The nanobody covers a mixed patch on the YlxR domain-containing protein from Propionibacteriales: helical turns with greasy and charged side chains, a short strand, and polar loops beside them. Everything here, structures and binding effects alike, comes from computer prediction, and nothing has been tested at the bench.

Target sequence: MDSLLGDTRHEDGPVRTCVGCRQRATKRELLRVVARSDSDDQDASWSVEPDPTGSAAGRGAHLHPTDTCLALAERSRAFARALRHDVRGRGVLRLDRLREHLAARTTTN
Starting nanobody: QVQLVESGGGLVQAGGSLRLSCAASGSIFSILAMGWYRQAPGKQRELVAAINSRGRTVYADSVKGRFTISRDNAKNTVYLQMNSLKPGDTAVYYCNLDRLRRGEVQVYWGQGTQVTVSS

Predicted structure:
Amino acid sequence: MDSLLGDTRHEDGPVRTCVGCRQRATKRELLRVVARSDSDDQDASWSVEPDPTGSAAGRGAHLHPTDTCLALAERSRAFARALRHDVRGRGVLRLDRLREHLAARTTTN
Amino acid sequence: QVQLVESGGGLVQAGGSLRLSCAASGSIFSILAMGWYRQAPGKQRELVAAINSRGRTVYADSVKGRFTISRDNAKNTVYLQMNSLKPGDTAVYYCNLDRLRRGEVQVYWGQGTQVTVSS
């Protein structure tokens, strides 16, 4: 009879909090997002950009990749807070890119 | 697998009230969030209200103060109390549930229940 001492101590990578549902989860379960300007122009608008590889520079926030967790984060204005985005100085964070990314991932059900 | 069944829709006069229910059945565990969405003819589906696992709620501006989302964890049911209904609230209302299963996020939708508000 084999021992079932599975190696659970190596599957629990770094833990983050979903800015939508506020549950703690491993980074592998969450989509990292960053704030990004749309151009180099002085009057560029800013967006929340998905970072599925985790390689984008700057401060990130984490979100379960679902419409409901997106809605929870949007309505609570969690993205600007988590990303330290200066709404007064740089304008609101647009969510178009993030919505498109989630739509591509969750069209099957 | 999870199934969601909405009930409580119907025809109501403006100013009236309805209470929608959404019962979840099947393998119910690790719920992240539940919510209500609606879709009127010719419009995109929009969030109405959502509730996370700790009971925090959010609402669309158009329903804030009139609608209340709540959960009964013992029955795995989420409710939407709709008061002061307006003709603009006419839509199909969909229940939504997000959960974790072995590190994977799973998203479920109900079939929808019609709410019609007459003037």

In the starting model, CDR1, CDR2 and the adjoining framework of the nanobody lie over the target's Cys21, Gln23, Ala71, Leu72 and Arg75. Framework Tyr37 hydrogen-bonds to target Thr68, and Asp61 forms a salt bridge with target Arg75. CDR3 reaches target Glu29, His64 and Thr66. Each step below changes the working design, which is replaced only when a change is predicted to improve it.

## Step 1: CDR2 and CDR3

The mutations are p.Arg56Thr, p.Asp98Tyr and p.Glu104Ile. Arg56 sits near target Arg81, a like charge. Asp98 hydrogen-bonds to target Thr66 and rests against it, while Glu104 has no steady contact.

Together they are predicted to weaken binding greatly, so the working design stays as it was. The model finds no placement it trusts, which leaves no new contacts to read and no way to tell which mutation is responsible.

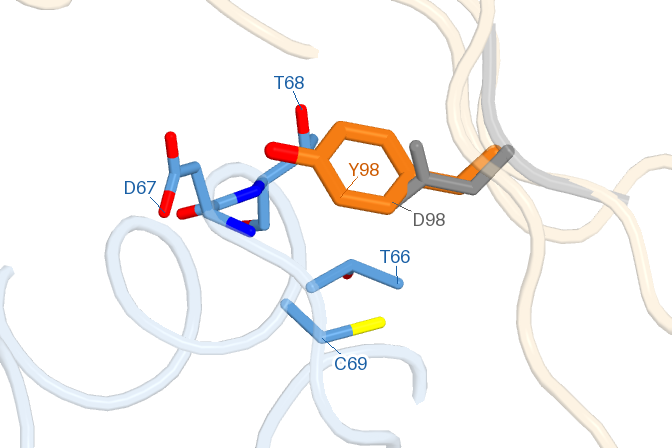
p.Asp98Tyr near target Thr66, Asp67 and Thr68, with the old side chain gray, the new one orange and the target blue. These views use one predicted model apiece and draw its polar contacts as dashes; the text follows the consensus of the predictions, so the two can differ.

## Step 2: position 106

The mutation is p.Gln106Leu, in CDR3. Gln106 makes no steady contact with the target.

A large predicted loss of binding follows, and the mutation is dropped. No reliable pose emerges, and the contacts do not explain why a residue that touches nothing should matter so much.

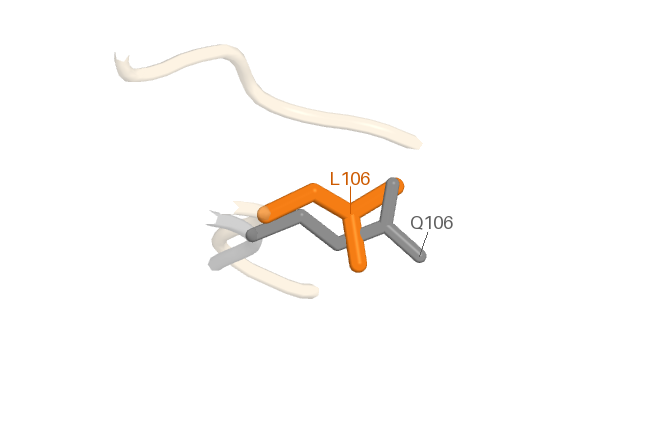
p.Gln106Leu in CDR3, with no target residue close enough to be drawn.

## Step 3: position 98

Here p.Asp98Tyr is made alone. As before, Asp98 hydrogen-bonds to target Thr66 and lies against it.

The mutation is predicted to weaken binding greatly, and the working design is kept. The model again reaches no dependable pose. Tyrosine is far larger than aspartate and carries no charge, so the existing arrangement may not accommodate it.

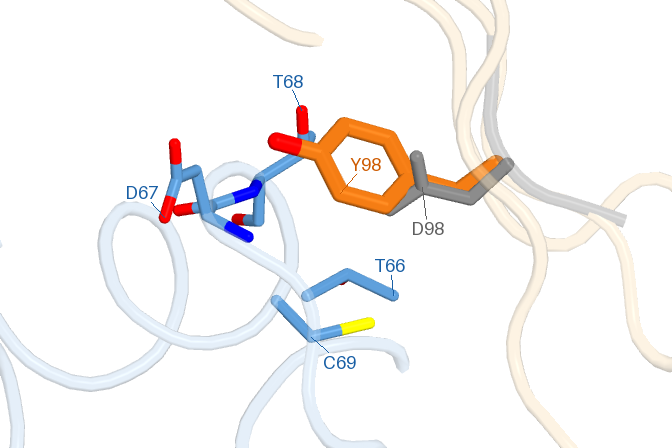
p.Asp98Tyr alone, beside target Thr66, Asp67 and Thr68.

## Step 4: CDR1 and CDR3

The mutations are p.Ala33Ser, p.Asp98Tyr and p.Arg102Gly. Ala33 only brushes target Thr68 and Leu72, Asp98 holds Thr66, and Arg102 has no steady contact.

This combination is predicted to strengthen binding, and it becomes the working design. The nanobody shifts on the target. Ser33 now hydrogen-bonds to target Thr68, and Tyr98 hydrogen-bonds to target Asp67 while resting against Thr66 and Thr106. Tyr37 also gains a hydrogen bond to Asp67. A likely factor is that tyrosine offers Asp67 a polar, uncharged partner where aspartate would bring a like charge. Since p.Asp98Tyr is predicted to fail alone, its companions appear to matter, though which one is unresolved.

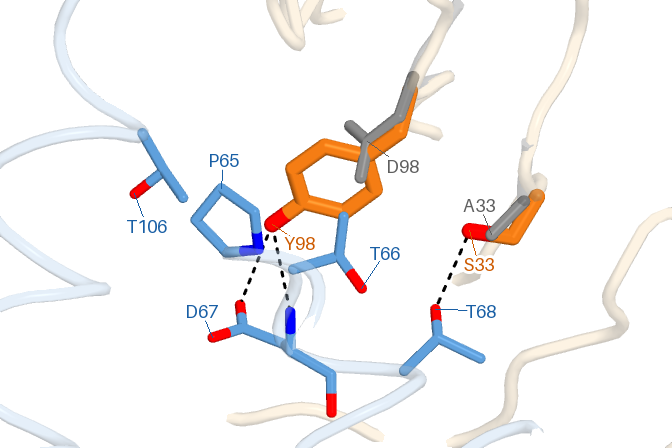
p.Ala33Ser and p.Asp98Tyr, with target Thr66, Asp67, Thr68 and Thr106.

## Step 5: position 106 again

p.Gln106Leu returns, now in the shifted pose. Gln106 still has no steady contact with the target.

Binding is again predicted to weaken greatly, so glutamine stays. The model cannot settle on a pose, and the contacts still offer no explanation.

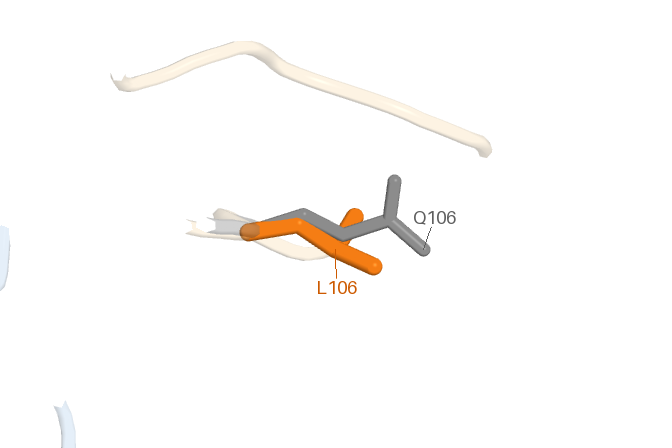
p.Gln106Leu in the shifted pose, with no target residue close enough to be drawn.

## Step 6: all three CDRs

The mutations are p.Leu32Tyr, p.Val58Trp and p.Gly103Ala. Leu32 lightly meets target His64 and Thr66, Val58 sits against target Ala71 and Leu72, and Gly103 grazes Arg28 and Glu29.

The three together are predicted to weaken binding greatly and are not carried forward. No trustworthy pose results. All three new side chains are larger, and tryptophan much more so than valine, so crowding is possible, but the trio cannot be separated.

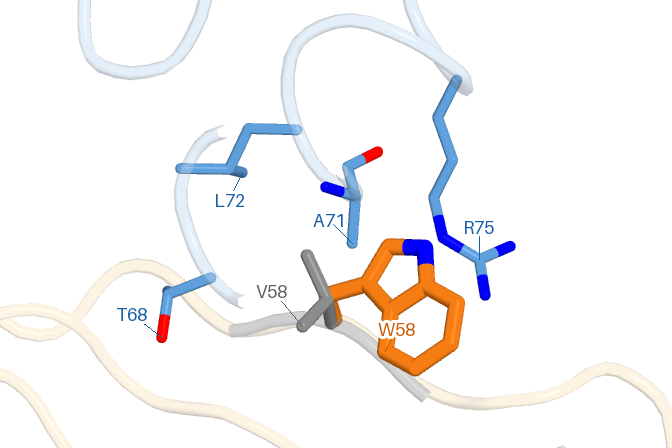
p.Val58Trp near target Ala71, Leu72 and Arg75.

## Step 7: position 100

The single mutation is p.Leu100Thr, in CDR3. Leu100 lies against target Glu29.

This one is predicted to strengthen binding, and Thr100 joins the working design. Its contact with Glu29 is lighter than leucine's, so the gain does not come from more contact. A small polar side chain probably suits a charged neighbor better than a greasy one.

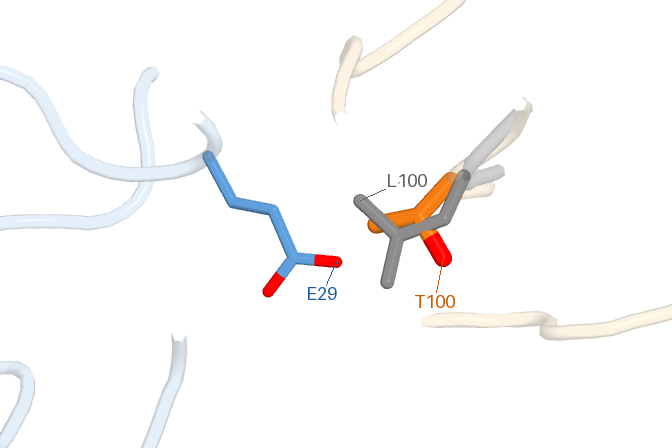
p.Leu100Thr beside target Glu29.

## Step 8: CDR1 and CDR2

The mutations are p.Leu32Arg, p.Ser33Tyr and p.Thr57Glu. Leu32 rests on target His64, Ser33 hydrogen-bonds to target Thr68, and the backbone of Thr57 hydrogen-bonds to target Arg75.

A large weakening of binding is predicted, and the trio is rejected. Arg32 does gain a salt bridge with target Glu29, and Tyr33 lies against Thr68 and Leu72. But the pose shifts, Glu57 has no steady contact, and Tyr37 loses its hydrogen bond to Asp67. One new charge pair probably does not repay those losses.

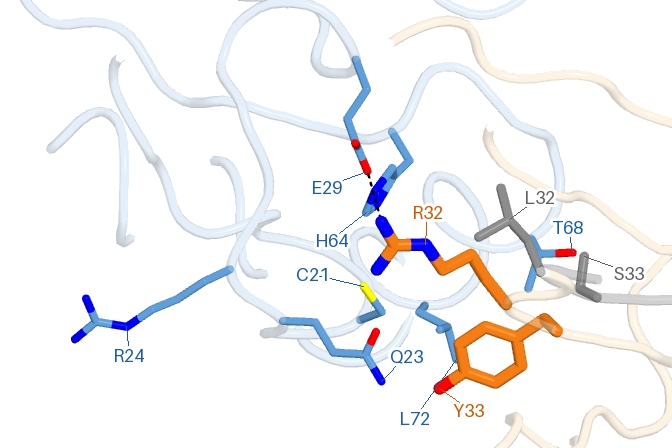
p.Leu32Arg and p.Ser33Tyr, with target Glu29, His64, Thr68 and Leu72.

## Step 9: position 105

The mutation is p.Val105Phe. Val105, in CDR3, nestles against target Pro65.

The predicted effect is a large weakening, so valine remains. The model gives no pose worth reading. Phenylalanine is just as greasy but considerably bulkier, which suggests that size is the difficulty.

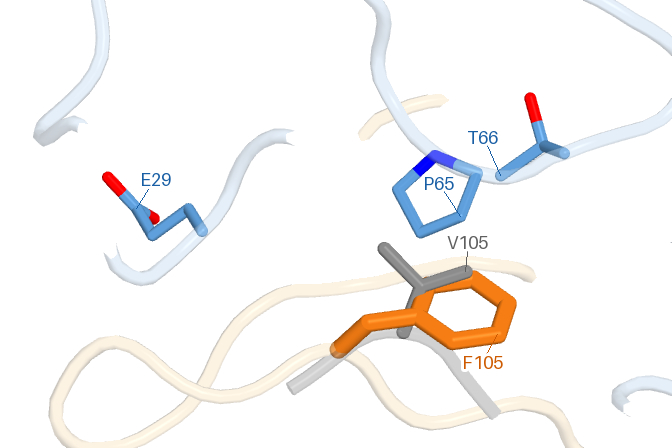
p.Val105Phe near target Glu29, Pro65 and Thr66.

## Step 10: CDR1 and the end of CDR3

The mutations are p.Ser33Leu, p.Val107Tyr and p.Tyr108Thr. Ser33 hydrogen-bonds to target Thr68. Val107 lightly meets Thr108 and Asn109 of the target, and Tyr108 also grazes Asn109.

Binding is predicted to weaken greatly, and the working design is unchanged. No credible pose appears. Leu33 is bulkier than serine and cannot hydrogen-bond through its side chain, a plausible contributor that this group does not isolate.

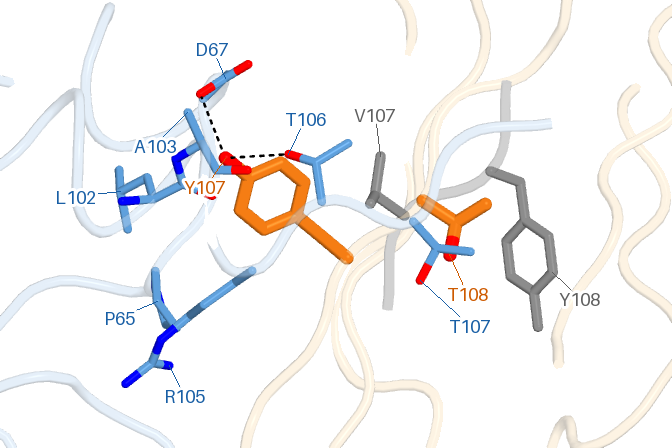
p.Val107Tyr and p.Tyr108Thr, with target Pro65, Asp67, Arg105 and Thr107 among the residues drawn.

## Step 11: CDR2 and position 108

The mutations are p.Arg54Ile, p.Thr57Pro and p.Tyr108Phe. Arg54 lies against target Gln23, the backbone of Thr57 hydrogen-bonds to target Arg75, and Tyr108 grazes target Asn109.

Together they are predicted to weaken binding, and they are set aside. Pro57 keeps the backbone hydrogen bond to Arg75, Ile54 only skims Gln23, and Phe108 has no steady contact. Greasy isoleucine may be a poor match for polar Gln23, though the loss cannot be assigned to it.

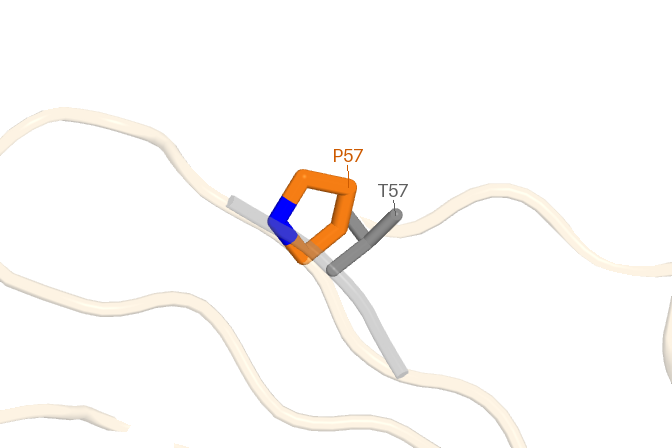
p.Thr57Pro in CDR2, with no target residue close enough to be drawn.

## Step 12: positions 33, 54 and 98

The mutations are p.Ser33Ala, p.Arg54Asp and p.Tyr98Arg. Ser33 hydrogen-bonds to target Thr68, Arg54 lies against Gln23, and Tyr98 hydrogen-bonds to Asp67 and rests on Thr66.

Predicted binding is about level, so the working design does not change. The pose shifts. Ala33 now meets target Thr66, Asp54 has no steady contact, and Arg98 forms a salt bridge with Asp67. That pairing of opposite charges may offset lost contacts elsewhere, including the Thr57 backbone hydrogen bond to Arg75.

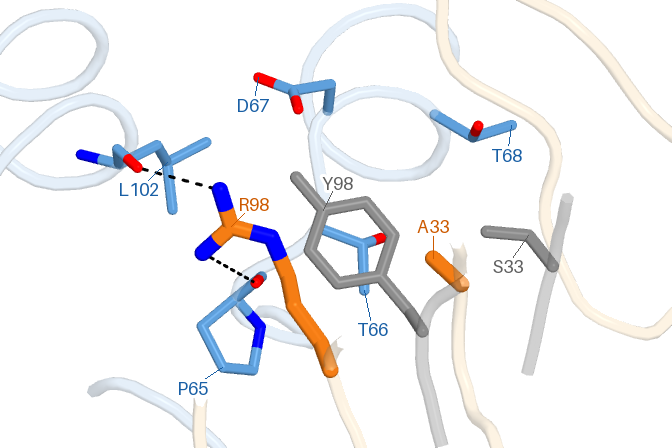
p.Ser33Ala and p.Tyr98Arg, with target Pro65, Thr66, Asp67 and Thr68.

## Step 13: three positions in CDR2

The mutations are p.Ser53Asn, p.Arg54Thr and p.Arg56Thr. Ser53 only just reaches target Gln23, and Arg54 lies against it. The Arg56 side chain hydrogen-bonds to the backbone of target Gly20 and rests on Leu72.

The trio is predicted to strengthen binding and becomes the working design. Asn53 hydrogen-bonds to Gln23, while Thr54 and Thr56 keep only light contacts. Asparagine's polar side chain plausibly suits Gln23, but the three effects are not separated.

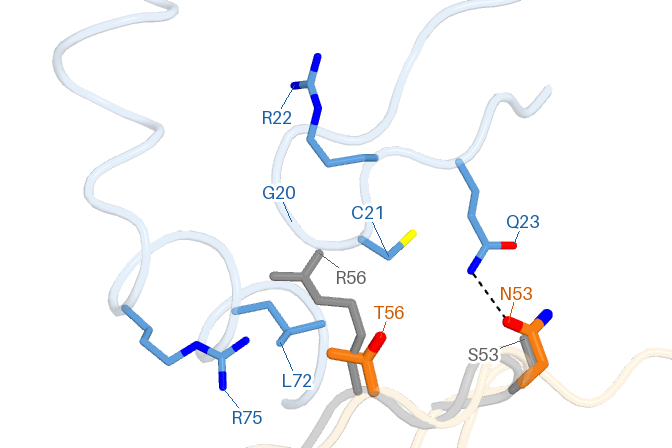
p.Ser53Asn and p.Arg56Thr, with target Gly20, Gln23, Leu72 and Arg75 among the residues drawn.

## Step 14: positions 33, 53 and 106

The mutations are p.Ser33Ala, p.Asn53Ser and p.Gln106Leu. Ser33 hydrogen-bonds to target Thr68 and Asn53 to Gln23, while Gln106 has no steady contact.

As a group they are predicted to weaken binding, and all three are discarded. Ala33 still touches Thr68 but without the hydrogen bond, Ser53 only grazes Gln23, and Leu106 touches nothing steadily. Contacts from Gly103 to Glu29 and from Glu104 to Arg28 also vanish. Lost polar pairing probably contributes, but the share of each mutation is unknown.

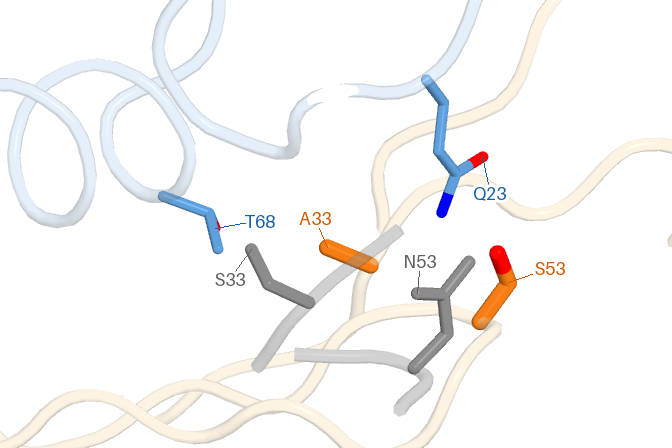
p.Ser33Ala and p.Asn53Ser, with target Gln23 and Thr68.

## Step 15: positions 33, 57 and 98

The mutations are p.Ser33Tyr, p.Thr57Asp and p.Tyr98His. Ser33 hydrogen-bonds to target Thr68, the Thr57 backbone to Arg75, and the Tyr98 side chain to Asp67.

A large weakening is predicted, and the working design stands. There is no pose firm enough to interpret. The bulk of tyrosine at 33 is one possible cause, but the other two changes cannot be excluded.

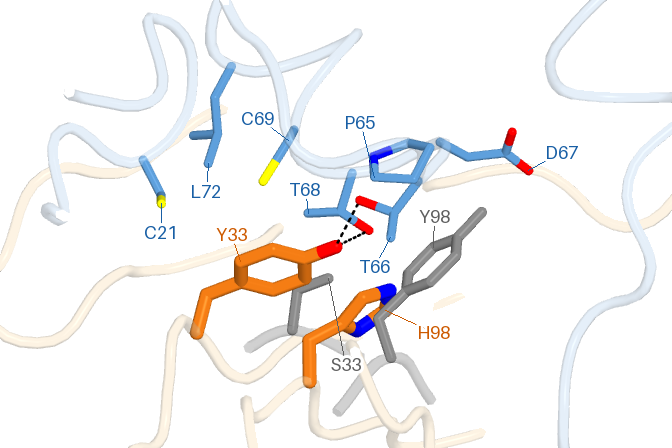
p.Ser33Tyr and p.Tyr98His, with target Thr66, Asp67, Thr68 and Leu72 among the residues drawn.

## Step 16: CDR3 positions 100, 102 and 104

The mutations are p.Thr100Gly, p.Gly102Pro and p.Glu104Pro. Thr100 rests on target Glu29, Gly102 grazes Arg28, and Glu104 forms a salt bridge with Arg28.

These changes are predicted to weaken binding and go no further. Gly100 and Pro104 make only light contacts, and the backbone hydrogen bond from Gly103 to Glu29 disappears, although Arg101 gains contact with Glu29. Proline carries no charge to pair with Arg28, a likely part of the loss.

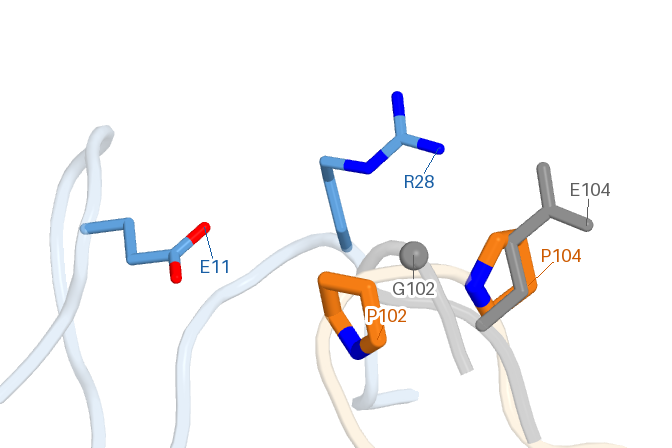
p.Gly102Pro and p.Glu104Pro, with target Glu11 and Arg28.

## Step 17: position 98 once more

The single mutation is p.Tyr98Ile. The Tyr98 side chain hydrogen-bonds to both the backbone and the side chain of target Asp67, and it rests on Thr66.

Binding is predicted to weaken greatly, so tyrosine stays. Ile98 keeps its contact with Thr66 but loses the hydrogen bonds to Asp67, and Tyr37 loses its own as well. A greasy side chain cannot answer Asp67's charge and polarity, which probably explains much of the loss.

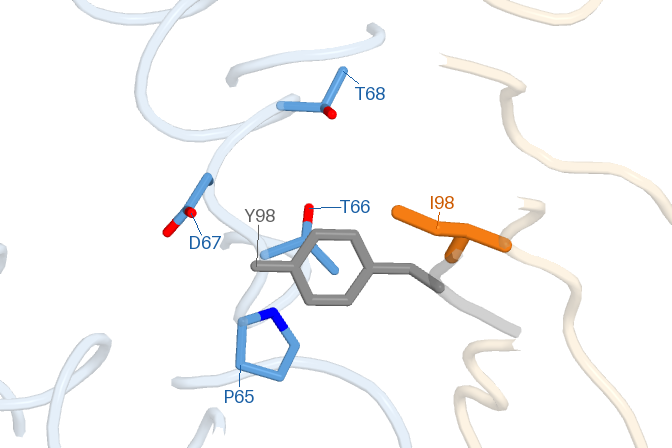
p.Tyr98Ile, with target Pro65, Thr66, Asp67 and Thr68.

## What this target wants from a binder

The best design overall is the one reached in step 13, predicted to bind far more strongly than the starting nanobody.

Final nanobody: QVQLVESGGGLVQAGGSLRLSCAASGSIFSILSMGWYRQAPGKQRELVAAINNTGTTVYADSVKGRFTISRDNAKNTVYLQMNSLKPGDTAVYYCNLYRTRGGEVQVYWGQGTQVTVSS

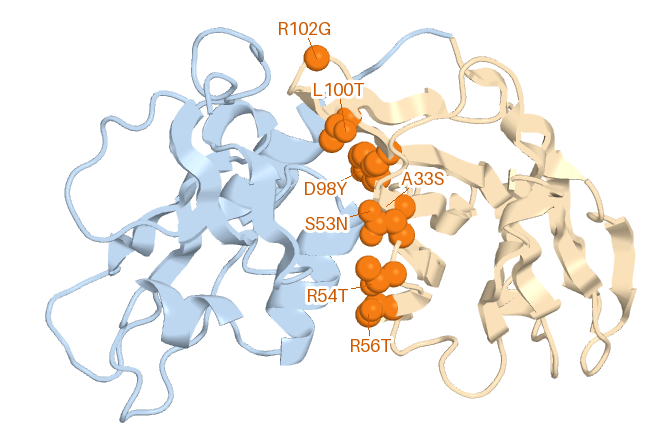
The whole final complex, target pale blue and nanobody pale orange, with side chains that differ from the start as orange spheres.

The predictions favor a polar side chain at position 98 that can engage target Asp67 and still rest on Thr66. Tyrosine does this in the shifted pose, though not when introduced alone into the starting design. Arginine, tried in a group, leaves predicted binding level; isoleucine alone is predicted to be costly, and histidine appears only in a group with a large predicted loss.

Position 33 favors a small residue. Serine hydrogen-bonds to target Thr68, while the groups containing alanine are predicted to bind about as well or less well. Tyrosine and leucine occur only in groups with large predicted losses, so bulk there is best avoided.

Beside target Glu29, threonine at 100 is favored over leucine, the clearest single gain. Nearby, an acid at 104 can pair with Arg28. Asparagine at 53 suits Gln23, and Arg54 and Arg56 seem dispensable, but these three changes were only favored together.

Valine at 105 is worth keeping against Pro65, since phenylalanine is predicted to be costly. Glutamine at 106 should also stay, for reasons the contacts do not reveal. At 57, the backbone hydrogen bond to Arg75 looks worth preserving. Both acids tried there fall in groups predicted to do much worse, so their own effect remains uncertain.